# Design review: a nanobody against protoporphyrinogen IX dehydrogenase

Target, protoporphyrinogen IX dehydrogenase [quinone] from Escherichia coli O157:H7: MKTLILFSTRDGQTREIASYLASELKELGIQADVANVHRIEEPQWENYDRVVIGASIRYGHYHSAFQEFVKKHATRLNSMPSAFYSVNLVARKPEKRTPQTNSYARKFLMNSQWRPDRCAVIAGALRYPRYRWYDRFMIKLIMKMSGGETDTRKEVVYTDWEQVANFAREIAHLTDKPTLK

Starting nanobody: EVQLVESGGGLVQPGGSLTLSCAASGFTISNYLMAWYRQAPGKKRELVAGIGSDGSAIYDDSVKGRFTISRDNAKNSVYLQMNSLRAEDTAVYYCARYDPDDVDLGIAVWGQGTLVTVSS

Folding the sequences together gives this model.
């Protein structure tokens, strides 16, 4: 059986993390499929014994397609081993890198019908050259206020890849859930 | 107590002009990224314009050239000058303050909104 890794991304970092997780799982003997949650309506759930969903924040929100997917499939997601990872720039600060200390991840988990077995909050990347000019401007301004990187020719990857590798090991050791009847 | 209070909304003819004001209390706007959002009936709340502490401004493409955001730090206020108004500009307009520590651009404070209706 395989692991399904779904991602919701705005600038590609959530996908890069999904690909890294798939590679780490493969080294542990677990095959994984990676797919964009924005382009999938109904997974072939019978092919998978684990599901991982990653989602990023921009302008204070997870993408609506991600939220709709979780709402539609919450019962199925709760019936199988599952994990969630949140990706945002605030998590570049270590004290904001848990579901309890990251307000976006905390609020999502409190309000969601989905109850993942494992959660991670993973720092994203600053991808100025890839942004629309409007997003580049707004992110530069907020970075300036927080003392962050403002050179719009740069990309800065804040992702702790050791954290991602550890998360992959947690996913590999998920126990099967009782089947809902 | 931190508050944003919008004013200046009303009924206006297509092609008309309107100035919205946002008065801040309980904090000083001089160090904050401020914005105007709008929400038309049945739609999501959308960014209209943003203004940085240095006065630099950005506009949604749908209002660029017609709307001007400005700030007056001495009066602790943000303004939205709306010219050449169209029916699609009909919405409740909200003043917002960004959280300076939230580089994912979360809004820390919303106003209660002021209604703008563009109708003949």
């Amino acid at each position: 059986m395989k692991t399904l890794i779904l991602f919701s991304t705005r600038d590609g970092q959530t996908r890069e993390i999904a690909s890294y997780l798939a590679s780490e799982l493969k080294e542990l003997g677990i095959q994984a499929d990676v797919a964009n949650v924005h382009r999938i309506e109904e997974p072939q759930w019978e092919n998978y014994d684990r599901v991982v969903i990653g989602a990023s924040i921009r302008y204070g929100h997870y993408h609506s397609a991600f939220q709709e997917f979780v709402k539609k499939h919450a019962t199925r997601l709760n019936s199988m081993p599952s994990a969630f990872y949140s990706v945002n720039l605030v998590a570049r600060k270590p004290e904001k890198r848990t579901p309890q200390t990251n307000s976006y991840a905390r609020k999502f988990l409190m309000n969601s019908q989905w109850r993942p077995d494992r959660c991670a909050v993973i720092a994203g990347a600053l991808r100025y050259p890839r942004y629309r000019w409007y997003d580049r401007f707004m992110i530069k301004l907020i970075m300036k206020m927080s003392g962050g990187e403002t050179d719009t020719r740069k990309e800065v990857v804040y992702t702790d890849w050791e954290q991602v590798a550890n998360f992959a090991r947690e996913i590999a050791h998920l126990t099967d859930k009782p089947t809902l009847k | 107590e931190v508050q944003l209070v919008e004013s200046g909304g009303g009924l206006v003819q297509p092609g008309g002009s309107l100035t919205l004001s946002c008065a801040a209390s309980g904090f000083t706007i001089s160090n904050y990224l401020m914005a105007w959002y709008r929400q038309a009936p049945g739609k999501k709340r959308e960014l209209v314009a943003g203004i940085g502490s240095d006065g630099s401004a950005i506009y949604d493409d749908s209002v660029k050239g017609r709307f001007t955001i400005s700030r007056d730090n001495a009066k602790n206020s943000v303004y939205l000058q709306m010219n050449s108004l169209r029916a699609e500009d009909t919405a409740v307009y909200y003043c917002a303050r960004y959280d300076p520590d939230d580089v994912d651009l979360g809004i820390a404070v919303w106003g209660q909104g002021t209604l703008v209706t563009v109708s003949s």

The site has two adjoining parts. A largely hydrophobic helical stretch of the target runs from Trp133 to Ser146, with Lys144 near its end. Beside it lie target residues Ile57 to Gly60, Asn88 to Lys93 and Tyr104, which offer backbone hydrogen bonds as well as side-chain packing.

In the starting design, binder Leu33, Leu47, Ile58 and Tyr98 cover the helical face, and binder Asp54 forms a salt bridge with target Lys144. CDR3 residues Asp102 to Leu105 span both parts of the site. Residues are numbered sequentially along each chain, not by an antibody scheme.

All structures and binding effects here come from computation rather than experiment. Each mutant is made from, and compared with, the best design so far, called the reference.

## CDR1 and CDR2 at the rim of the helix

The first mutant combines N31D and A57T, and predicted binding is reduced. Before and after, binder position 31 only grazes target Met145, as position 57 does target Phe137. Elsewhere, binder Leu47 loses target Tyr134, while new packing appears on target Ile139, Lys144 and Met145. These shifts do not explain the decline, and neither substitution can be singled out.

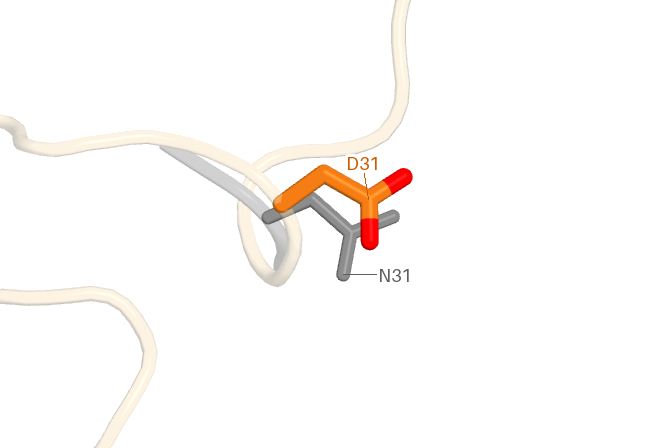
N31D, with no target residue near enough to draw; close-ups show the old side chain in gray, the new one in orange and target residues in blue. Dashes in these pictures mark polar contacts in a single prediction; the text follows the consensus of the predictions, so the two can differ.

## CDR3 around target Leu89 and Tyr104

D102S with D104M is predicted to diminish binding sharply. In the reference, binder Asp102 hydrogen-bonds to target Tyr104. Binder Asp104 pairs its backbone with target Tyr59 and Gly60 and also bonds to the backbone of target Leu89 and Val90. The mutant has no reliable modelled pose. Loss of this polar network is a plausible cause, since serine is shorter than aspartate and methionine is a poor hydrogen-bond partner.

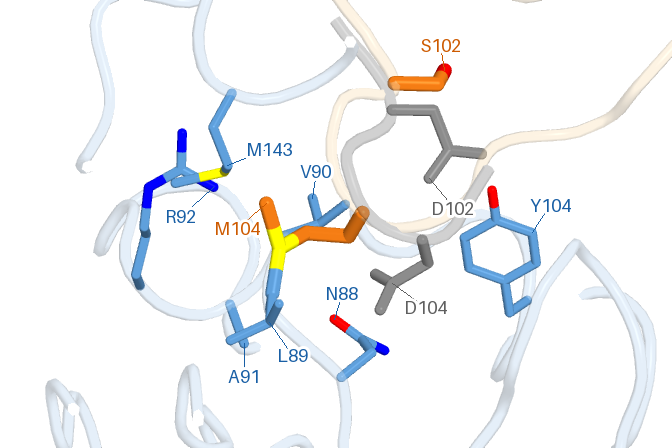
D102S and D104M, with target Asn88 to Arg92, Tyr104 and Met143.

I107Q improves predicted binding and becomes the reference. Binder Ile107 has no lasting contact with the target, whereas the glutamine hydrogen-bonds to target Ser103. An amide that can reach a nearby hydroxyl probably accounts for the gain. Packing on the helix also shifts: binder Ile58 gains target Leu141 and leaves Trp133 and Tyr134, and binder Leu47 leaves that tyrosine too.

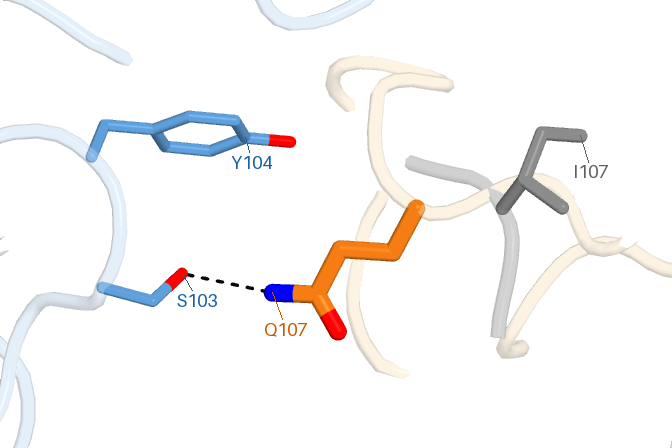
I107Q beside target Ser103 and Tyr104.

With N31D and V103P together, predicted binding is essentially unchanged, and the reference stays. Binder Pro103 rests against the same target residues as the valine: Leu89, Arg92, Ile142 and Met143. Binder position 31 remains marginal, and a few packing contacts are exchanged elsewhere. The patch appears to accept either compact nonpolar side chain, although opposing effects of the two substitutions cannot be excluded.

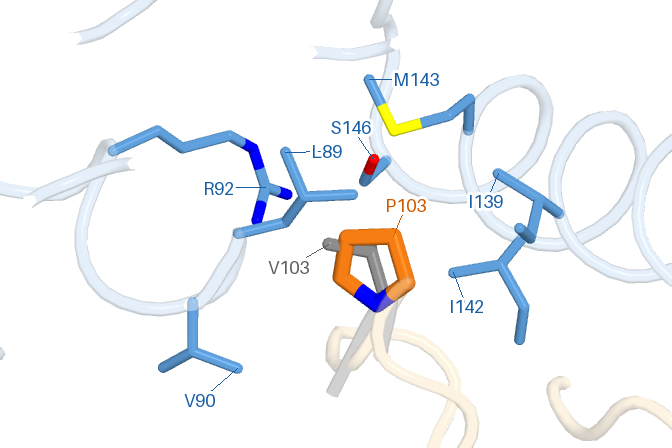
V103P among target Leu89, Val90, Arg92, Ile139, Ile142, Met143 and Ser146.

## The acidic residues of CDR2 and CDR3

D54E makes the nanobody far less likely to bind, by the model. Binder Asp54 pairs with target Lys144 in the reference, but the glutamate mutant cannot be placed on the target with confidence. Because the charge is the same, the extra methylene is the likely problem, suggesting that reach or local loop geometry matters here.

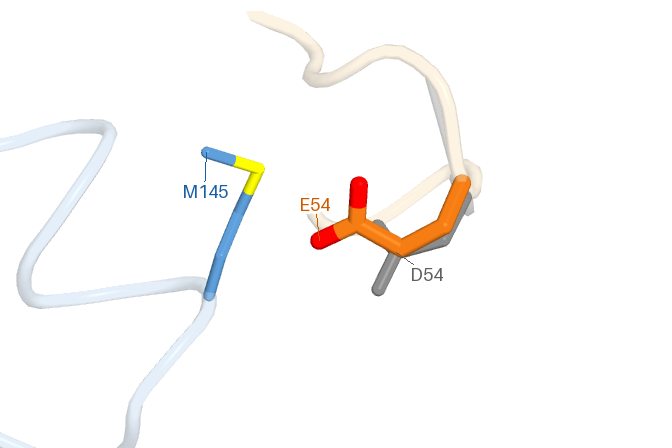
D54E near target Met145, with the old binder superimposed on the new pose.

D104E alone is far inferior by the score. The reference's Asp104 fits against target Asn88, Leu89 and Tyr104 and hydrogen-bonds to the target backbone at Tyr59, Leu89 and Val90. No dependable pose emerges for the mutant. Bonds to a backbone leave little slack, so a longer side chain may fit poorly in this version of the binder.

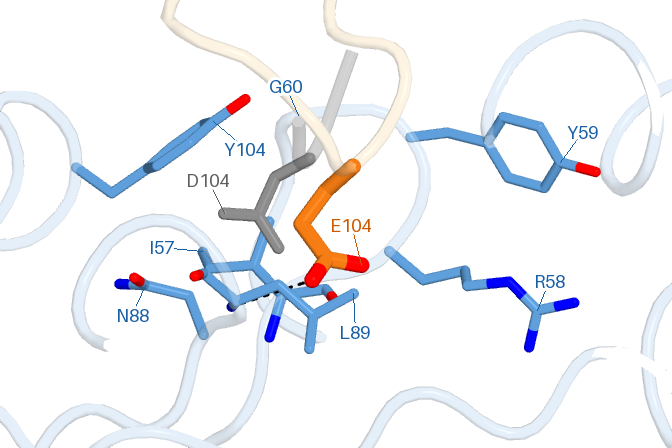
D104E with target Ile57 to Gly60, Asn88, Leu89 and Tyr104.

The combination of G52A, V103P and D104E is predicted to boost binding, and all three pass into the reference. Binder Ala52 puts a methyl group against target Leu141 and Met145, which the glycine hardly reaches. Binder Pro103 keeps the valine's contacts. Binder Glu104 retains the bonds to target Tyr59 and Leu89, loses the one to Val90, and adds packing on target Ile57 and a salt bridge with target Arg58.

A substitution that is very costly alone can therefore belong to a favorable combination. Proline may shape the loop to accommodate glutamate, or alanine may steady the complex, but no mutant separates these possibilities.

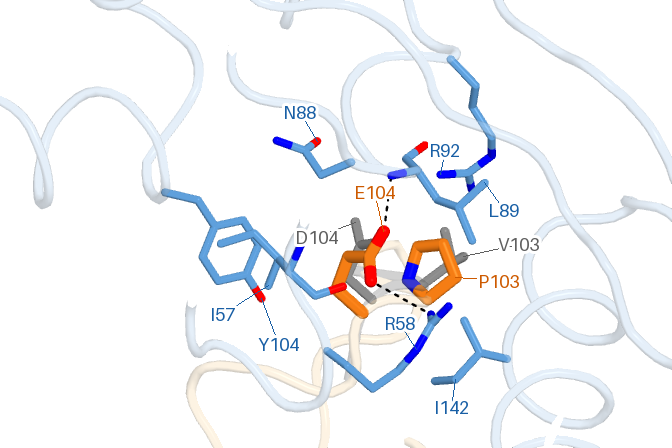
V103P and D104E with target Ile57, Arg58, Asn88, Leu89, Arg92, Tyr104 and Ile142.

## The margins of CDR1 and CDR3

N31G with A108P is superior by the score, and both are carried forward. Binder position 31 still only brushes target Met145, and position 108 has no persistent target contact as either residue, so the contacts offer no explanation. Glycine widens the range of backbone conformations and proline narrows it, which makes an effect on loop shape possible at either position.

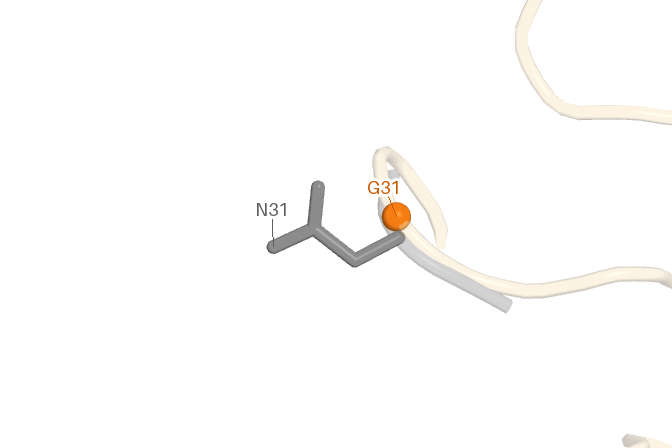
N31G, with no target residue within drawing distance.

## CDR2 along the helix, and CDR3 beside it

Together, S53N, S56D and I58F are expected to hurt binding and are not kept. Binder Asn53 lies more closely on target Met145 than the serine does. Binder Asp56 replaces a hydrogen bond to target Lys144 with a salt bridge and touches target Leu141. Binder Phe58 gains target Trp133 and Tyr134 but gives up Leu141.

These local changes look mostly attractive. However, binder Lys44 now approaches the like-charged target Arg132, and binder Asp101 stops packing against target Lys93, so costs elsewhere may outweigh them.

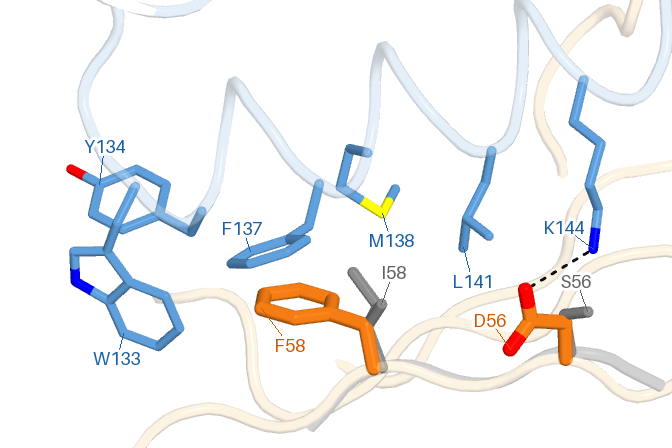
S56D and I58F with target Trp133, Tyr134, Phe137, Met138, Leu141 and Lys144.

For S53D, S56D and E104N, predicted binding is greatly reduced. Binder position 53 stays peripheral, and Asp56 again forms a salt bridge with target Lys144. The larger change is in CDR3: Asn104 keeps only the packing on target Leu89, losing the glutamate's hydrogen bonds and its contacts with target Ile57, Asn88 and Tyr104.

Nearby, binder Asp101 loses its salt bridge to target Lys93, binder Pro103 leaves target Ile142, and binder Gly106 loses its bond to target Tyr104. The shorter, neutral side chain plausibly loosens the loop, although acids crowded around binder Asp54 may also contribute.

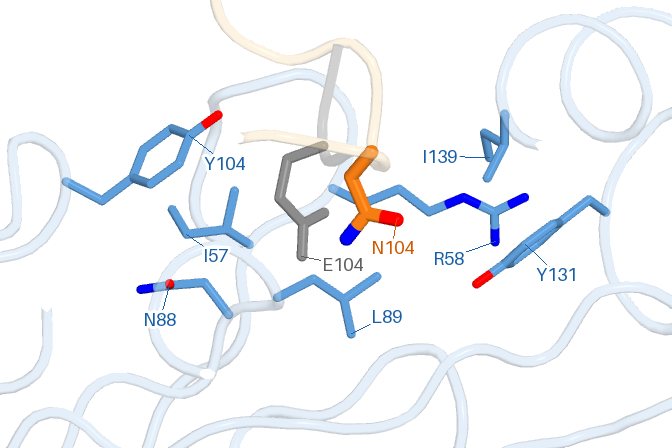
E104N with target Ile57, Arg58, Asn88, Leu89, Tyr104, Tyr131 and Ile139.

A mutant carrying A52Y, D54Q and S56L is much less likely to bind, by the model. Binder Tyr52 touches target Met145 but lacks the alanine's contact with Leu141. Binder Gln54 makes no stable contact, and Leu56 lies against target Leu141 and Lys144 without the serine's hydrogen bond. The lysine thus loses both polar partners, a likely cost. The tyrosine's bulk may add to it, as may the renewed approach of binder Lys44 to target Arg132.

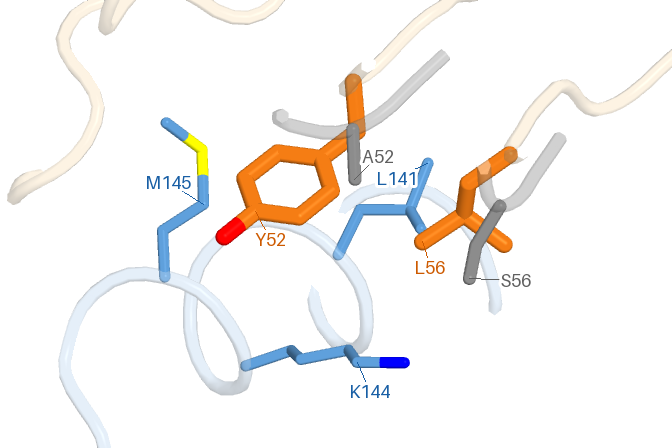
A52Y and S56L beside target Leu141, Lys144 and Met145.

S53W on its own is predicted to diminish binding severely. The tryptophan packs against target Met145, which the serine only skims, but binder Ala52 loses that same methionine. Binder Leu33 also loses target Leu141, and binder Leu47 moves from target Met138 to Tyr134. The large ring seems to make its contact at the expense of the surrounding fit.

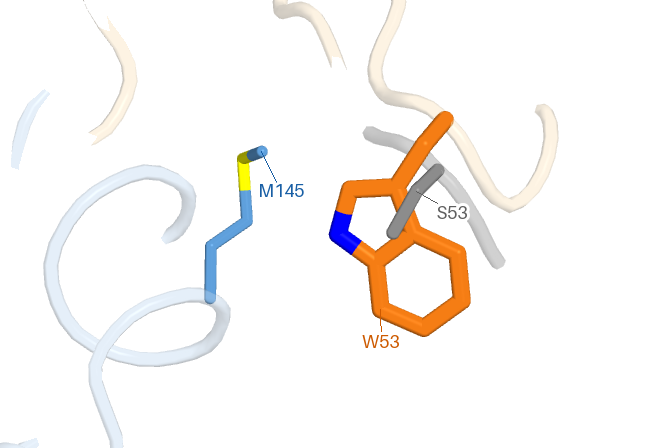
S53W next to target Met145.

S53W combined with D99L and E104I is far inferior by the score. In the reference, binder Ser53 and Asp99 make only glancing contact with target Met145 and Ile142, respectively, while binder Glu104 is extensively engaged. The mutant yields no trustworthy pose. Branched, nonpolar isoleucine seems a poor replacement for the glutamate, but S53W is already very costly alone, so the effects of the other two remain unresolved.

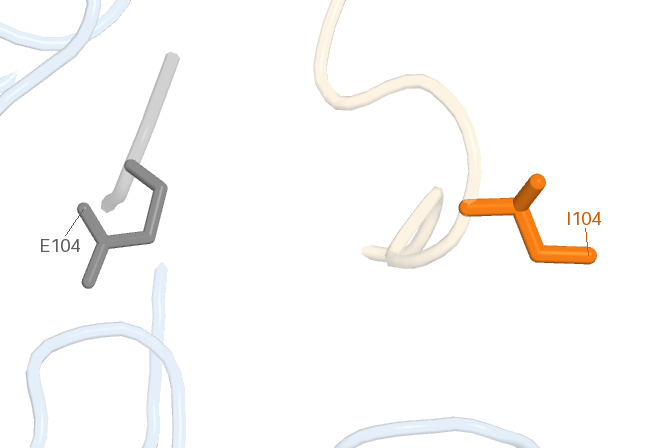
E104I, with the old binder overlaid on the new pose and no target residue close enough to draw.

D102F is expected to hurt binding badly. Binder Asp102 sits against target Val90 and Tyr104 and hydrogen-bonds to the tyrosine. With phenylalanine, the model finds no convincing placement for the binder. The ring is much bulkier and cannot replace the carboxylate as a hydrogen-bond acceptor, and either difference could explain the result.

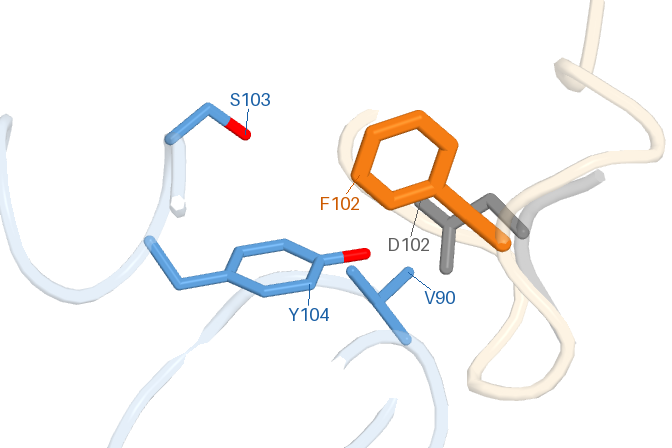
D102F with target Val90, Ser103 and Tyr104.

## The whole interface

The best design carries N31G, G52A, V103P, D104E, I107Q and A108P. Its predicted binding is greatly improved over the start, and its interface is modelled with confidence.

Final nanobody: EVQLVESGGGLVQPGGSLTLSCAASGFTISGYLMAWYRQAPGKKRELVAGIASDGSAIYDDSVKGRFTISRDNAKNSVYLQMNSLRAEDTAVYYCARYDPDDPELGQPVWGQGTLVTVSS

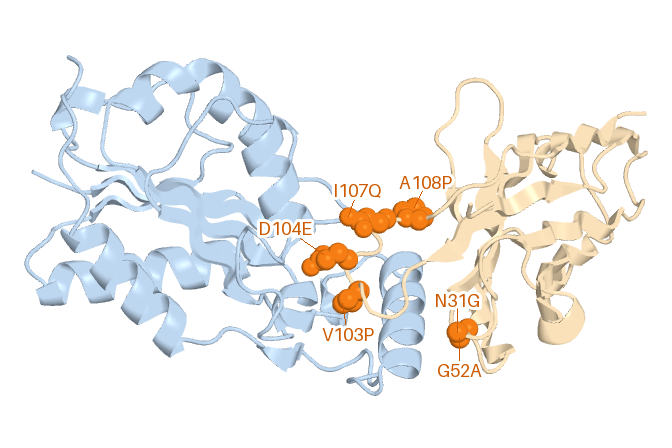
The final complex, with the target in pale blue, the binder in pale orange and side chains that differ from the start as orange spheres.

Along the target helix, the predictions favor nonpolar cover from binder Leu33, Leu47, Ile58, Tyr98 and Leu105, centered on target Met138. In CDR2 they favor small residues at 52 and 53, with Asp54 and Ser56 as polar partners for target Lys144.

In CDR3, they favor aspartate at 102 for target Tyr104, a compact nonpolar residue at 103, and glutamine at 107 for target Ser103. Binder position 104 appears to need an acid that engages the target backbone around Leu89: aspartate in the original setting, or glutamate when accompanied by Ala52 and Pro103. Binder Gly31 and Pro108 are favored as a pair, with little direct contact.

The predictions argue against bulk at binder position 53, lengthening or neutralizing Asp54, and removing the acids at 102 or 104. They also suggest judging each added contact by what it displaces, since extra packing or a new salt bridge can accompany weaker predicted binding.